The binder, a nanobody, covers a patch on a STAS domain-containing protein from Micromonosporaceae where loops join helices to strands. This surface offers exposed backbone for hydrogen bonding and a leucine flanked by arginines.

Target sequence: MRSSVLEVSTSPDGSVVIHPHGSVGPDRAVELQQLIVHTVRRVRPLRLIVDLADVHDLDPINLGSVAAACDLGDDHQVAVFLDNPNGSLARRLTAAGVPTQRVRVQ

Starting nanobody: QVQLQESGGGLVQAGGSLRLSCTTSGFTSSIKTLSWFRQAPGEEREFVGRINTGSGSTRYADSVKGRFTISRDNAKNTFYLQMNSLKTEDTAVYYCAALAKDDPSSYWGQGTQVTVSS

All structures and binding outcomes here are computed predictions, not measurements. Residues are numbered sequentially along each chain, not by an antibody scheme.

In the starting model, binder F37, A97 and W108 gather around target L46, and binder F47 rests on target R44. CDR2 meets the target around Q77, while CDR3 reaches target R47 and D13. Each variant is made from and compared with the reference, the best design so far, which is initially the starting nanobody.

The first replacement is R50K in CDR2. Binder R50 hydrogen-bonds to the backbone of target R44, P45 and Q77 and also lies against Q77. Applied to the reference, R50K is predicted to disfavor binding strongly. The variant cannot be placed reliably on the target, so its contacts are unknown. Lysine keeps the positive charge, which suggests that the site depends on arginine's flat guanidinium group, able to donate hydrogen bonds in several directions.

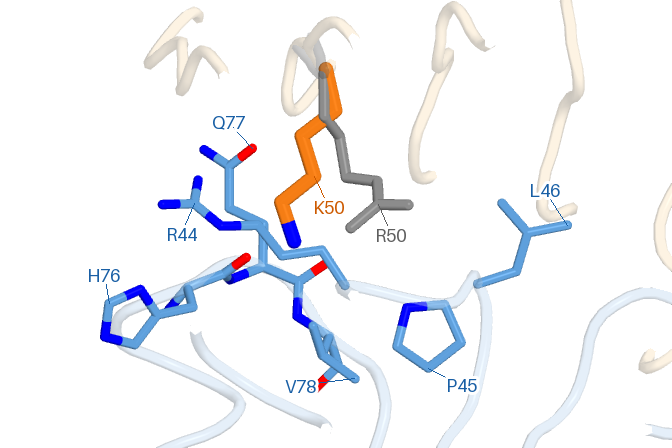
R50K laid onto the earlier design's pose near target R44, P45 and Q77, with the old side chain in gray, the new one in orange and target residues in blue. Only one of the repeated predictions is pictured each time, with dashes for its possible hydrogen bonds; a bond that most other predictions lack is treated as absent in the text.

L99A+P104L+S105F alters CDR3. Binder L99 grazes target L46, R47 and A79, the backbone of binder P104 hydrogen-bonds to R47, and binder S105 brushes that same arginine. Owing to these replacements, the modeled complex weakens greatly. No dependable pose emerges. The loop may lose its fit around R47, but the effect cannot be assigned to any one change.

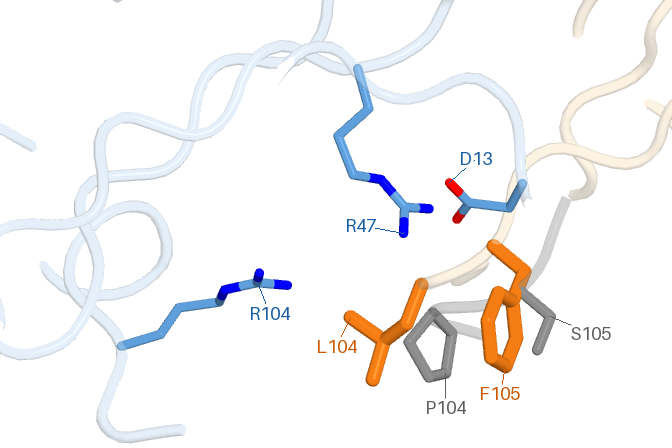
P104L and S105F in the binder, near target D13 and R47.

In R50L+S57T+D103Q, the binder residues replaced are R50, which bridges the target loops, S57, whose backbone bonds to target Q77, and D103, which has no lasting contact. This binder is predicted to be a much weaker hit than the reference, and its placement is uncertain. Leucine's side chain cannot donate hydrogen bonds, a plausible cause, although the other replacements may contribute.

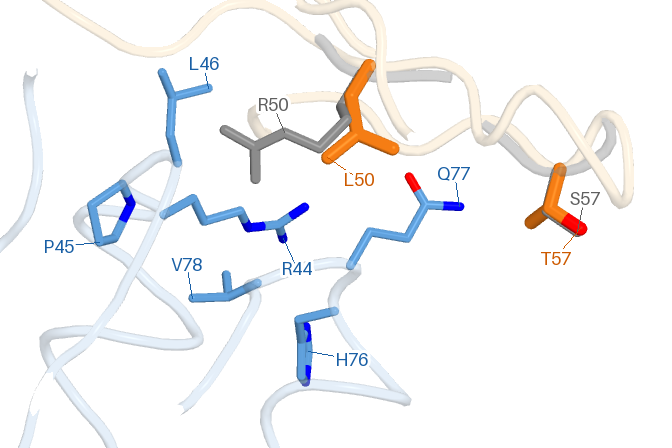
R50L and S57T laid onto the earlier design's pose, with target R44, P45 and Q77.

N52R+R59S+L99Y spans CDR2 and CDR3. Binder N52 lightly touches target Q77, binder R59 lies on Q77 and bonds to the backbone of target D75, and binder L99 skims target L46, R47 and A79. The variant is expected to bind far less avidly than the reference. Its contacts are unresolved. Serine probably cannot reach D75, and the larger residues at 52 and 99 may crowd the interface, but these possibilities are not separated.

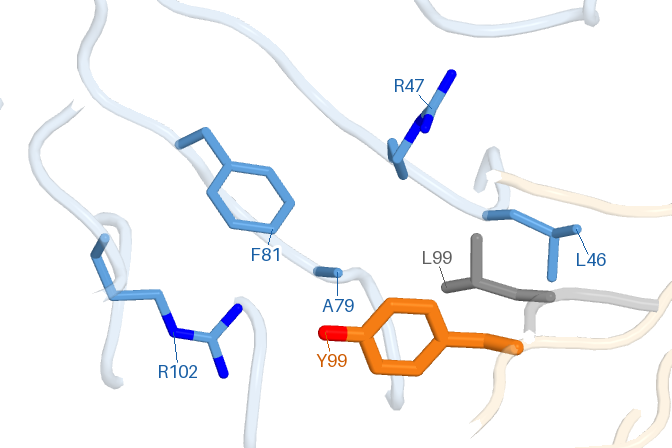
L99Y beside target L46, R47, A79, F81 and R102.

S57Y+A97F+S106Y puts aromatic rings in place of small residues. Binder S57 bonds through its backbone to target Q77, A97 sits against target L46, and S106 bonds to the backbone of target D13. The combination is a large predicted loss for binding. The model finds no convincing arrangement, perhaps because at least one ring lacks room.

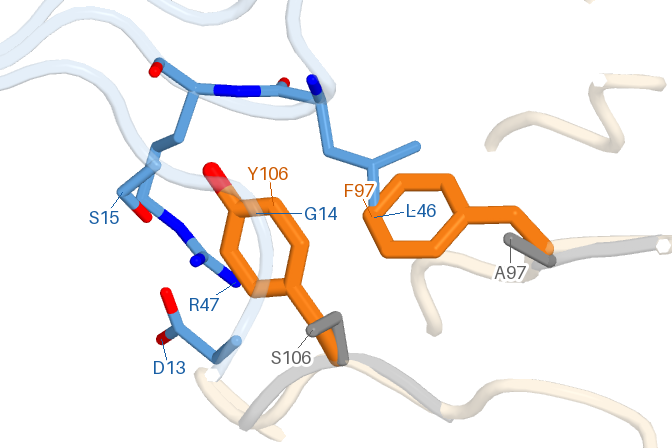
S106Y and A97F laid onto the earlier design's pose, near target D13, L46 and R47.

T58E changes a CDR2 threonine that only just reaches target Q77. Applied to the reference, it disfavors binding in the prediction. No trustworthy pose results, and so faint an original contact does not explain the loss.

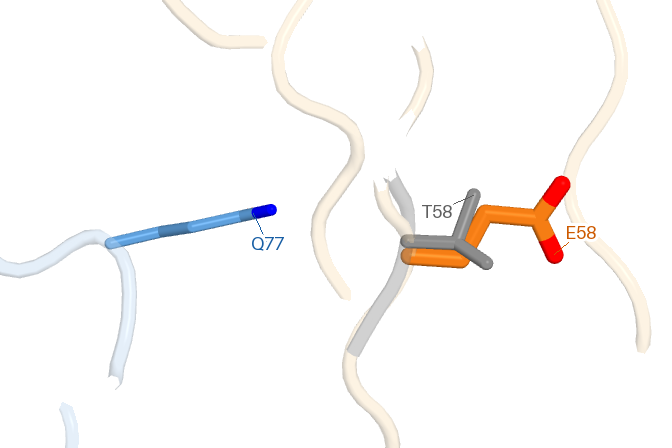
T58E with target Q77.

I51R replaces another binder residue in marginal contact with target Q77. Owing to I51R, the computed complex weakens, and its geometry becomes uncertain. This isoleucine usually points into a nanobody's core, so a charged replacement may disturb the support for CDR2.

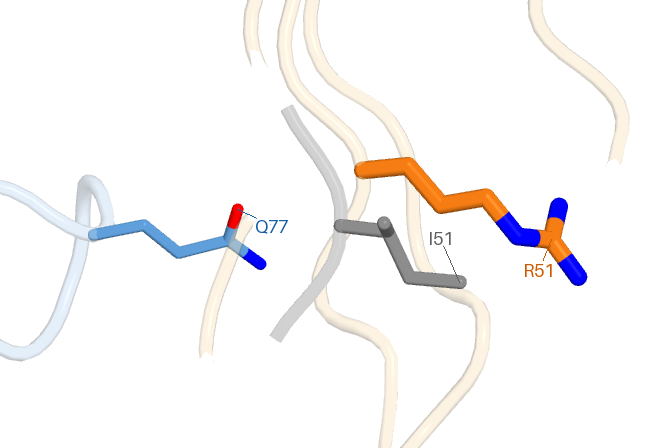
I51R with target Q77.

R50Y substitutes tyrosine for the binder arginine that bonds to the backbone of target R44, P45 and Q77. The result is a far weaker predicted hit than the reference, with no settled position on the target. A flat ring bearing a hydroxyl apparently cannot reproduce the guanidinium network, just as lysine's charge alone apparently cannot.

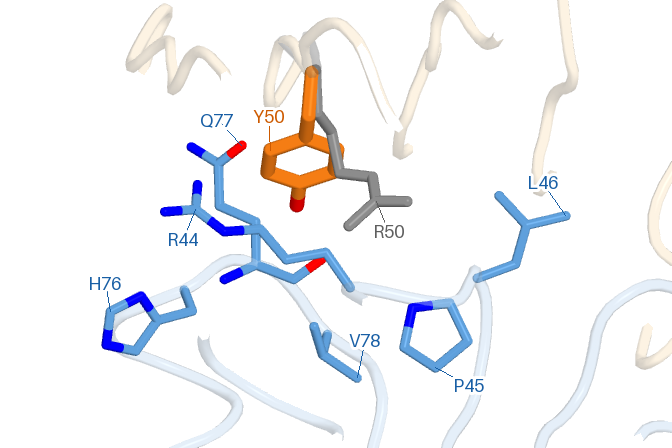
R50Y laid onto the earlier design's pose, among target R44, P45 and Q77.

K32V+R50Q+R59Y changes binder K32, a CDR1 residue without a steady partner, along with the CDR2 arginines that hold the target backbone at R44, P45, D75 and Q77. This variant is expected to bind much less avidly than the reference. Its new contacts cannot be established. The outcome fits a need for arginine at 50, but says little about the other positions individually.

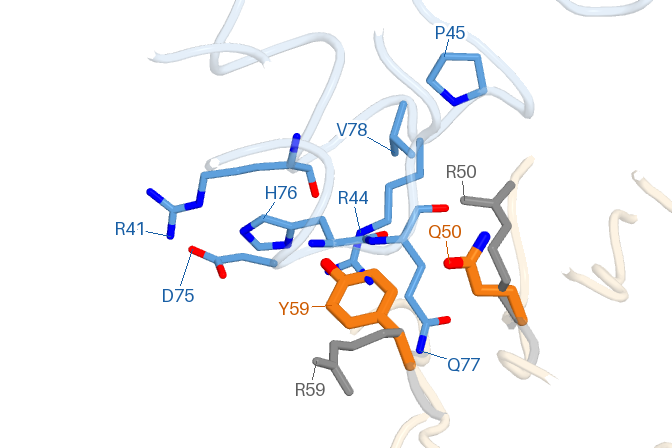
R50Q and R59Y laid onto the earlier design's pose, with target R44, P45, D75 and Q77.

S105F, now made alone, enlarges the binder serine that brushes target R47. It is a predicted loss for binding, and no reliable pose is found. A bulky hydrophobic ring may suit this charged edge poorly. The loss is smaller than with L99A+P104L+S105F, suggesting that the other replacements in that set add to the harm.

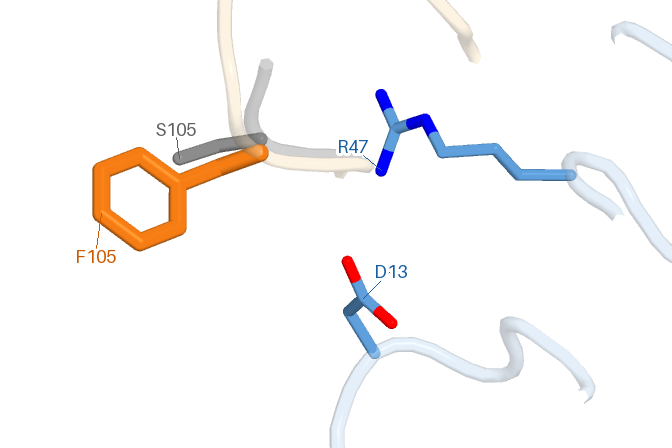
S105F near target D13 and R47.

A100G removes a methyl group from a CDR3 residue with no persistent target contact. Applied to the reference, it is predicted to favor binding, and this variant becomes the reference. G100 makes no steady contact either, but binder S106 gains a hydrogen bond to target R47. Glycine permits backbone angles that alanine resists, so the loop may settle differently against the target.

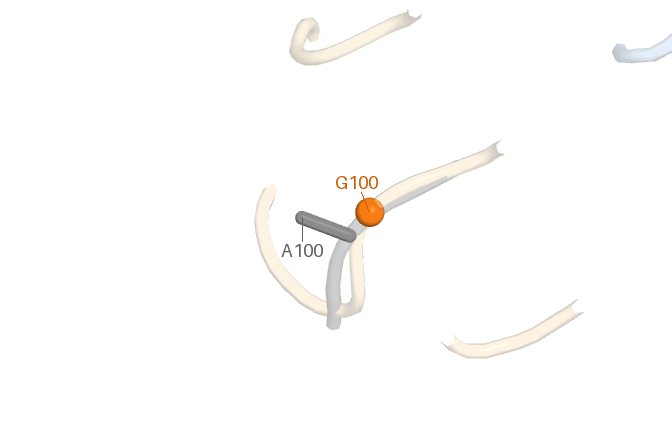
A100G, with no target residue close enough to be drawn.

S57T+P104E+S106A is made on this background. Binder S57 bonds through its backbone to target Q77, P104 now only grazes target R47, and S106 bonds to R47 and the backbone of target D13. Owing to these replacements, the modeled complex strengthens greatly, and all are carried forward with A100G.

Binder E104 forms a backbone hydrogen bond to target R47, lies across target A79 and F81, and makes a salt bridge with target R102. Binder A106 rests against D13 without the serine's hydrogen bonds, T57 has no steady contact, and R59 no longer leans on Q77. Glutamate seems well suited, since its methylene groups can cover nonpolar surface while its carboxylate meets arginine. This variant alone, however, cannot apportion the credit.

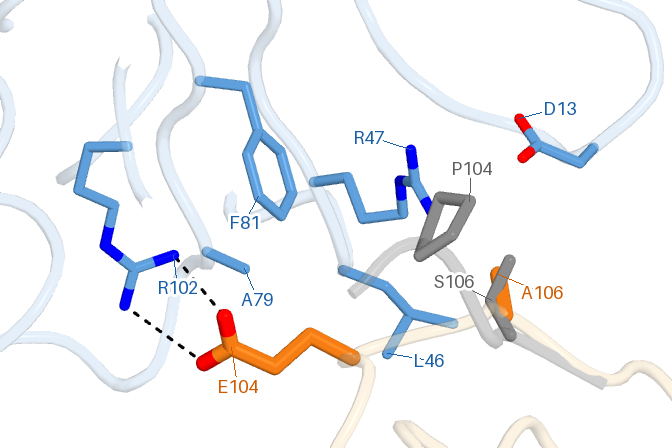
P104E and S106A, with the old binder laid onto the new pose, near target D13, R47, A79, F81 and R102.

K32D reverses the charge of binder K32, which in the new reference lies near the likewise positive target R102. The binder with K32D is a much weaker predicted hit and is set aside. D32 finds no stable partner, while binder T57 gains a backbone bond to target Q77. Removing a repulsion would ordinarily help, and these contacts do not explain the loss. One possibility is that the lysine helps to position the acidic CDR3.

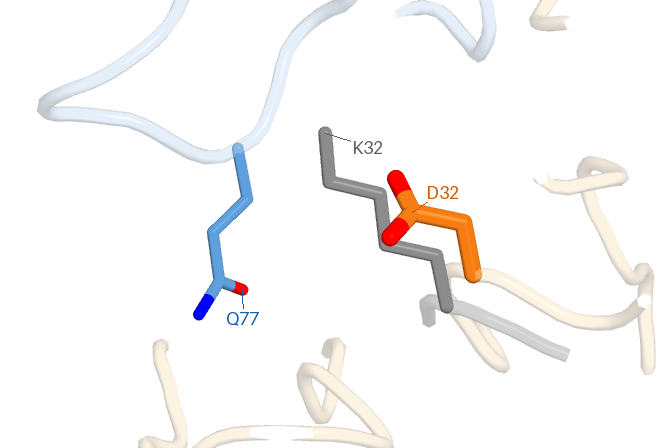
K32D with target Q77.

N52L places leucine where the binder's asparagine lightly touches target Q77. The variant is expected to bind about as avidly as the reference, which is retained. L52 makes fuller contact with Q77, but nonpolar packing against a polar glutamine probably offers little net benefit.

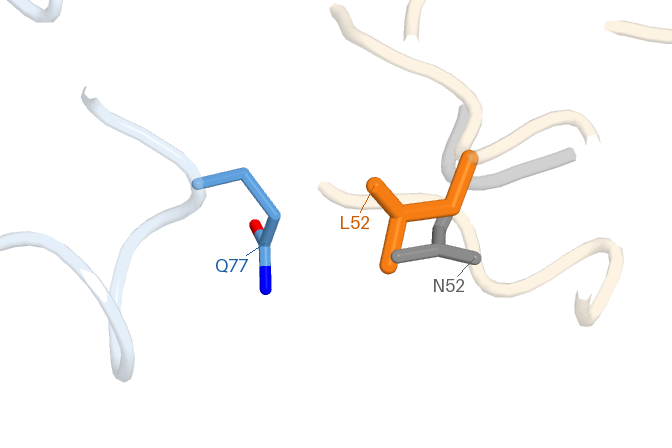
N52L beside target Q77.

Y107F removes the hydroxyl from a CDR3 tyrosine that has no regular contact with the target. It is essentially binding-neutral in the prediction and is not kept. F107 is similarly unengaged, so the hydroxyl appears to matter little to the interface.

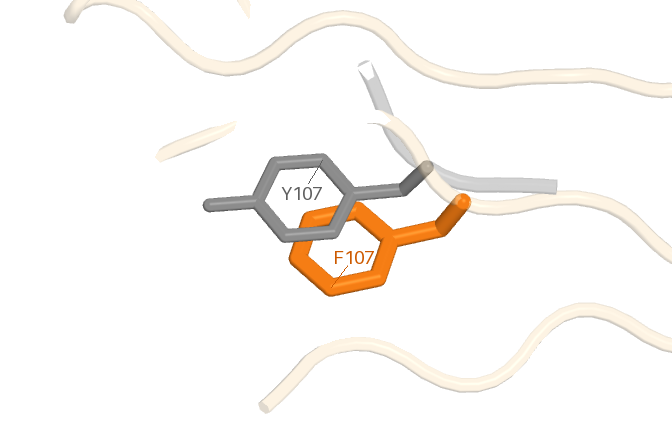
Y107F, with no target residue near enough to be drawn.

E104G removes the binder side chain that covers target A79 and F81 and pairs with target R102. Applied to the reference, it is predicted to disfavor binding strongly. G104 keeps the backbone hydrogen bond to target R47, and binder T57 gains one to target Q77, but the packing and salt bridge disappear. This single replacement points to the glutamate side chain as a major contributor, without separating its charge from its packing.

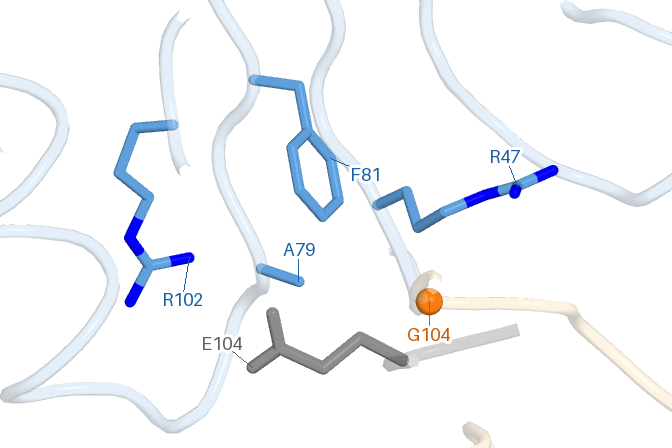
E104G with target R47, A79, F81 and R102.

The best design overall is therefore S57T+A100G+P104E+S106A. It is predicted to bind far better than the starting nanobody, with moderate confidence in the modeled interface.

Final sequence: QVQLQESGGGLVQAGGSLRLSCTTSGFTSSIKTLSWFRQAPGEEREFVGRINTGSGTTRYADSVKGRFTISRDNAKNTFYLQMNSLKTEDTAVYYCAALGKDDESAYWGQGTQVTVSS

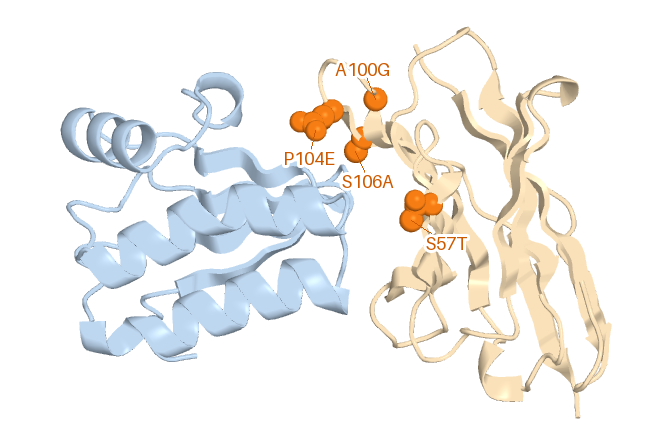
The final complex, with the target in pale blue, the binder in pale orange and side chains that differ from the start as orange spheres.

Against this target, the predictions favor arginine at binder position 50, to bridge the backbone of target R44, P45 and Q77, and glutamate at 104, to cover target A79 and F81 and reach R102. They also favor glycine at 100, probably for loop shape. The best model surrounds target L46 with the nonpolar binder residues F37, A97, L99 and W108, keeps binder F47 on target R44 and binder R59 bonded to target D75, and sets a small residue at 106 against target D13, although none of these is tested alone. The predictions discourage replacing R50, even with lysine, stripping the side chain from 104, and introducing aspartate at 32, arginine at 51, glutamate at 58 or phenylalanine at 105. Leucine at 52 and phenylalanine at 107 are tolerated, with no predicted gain.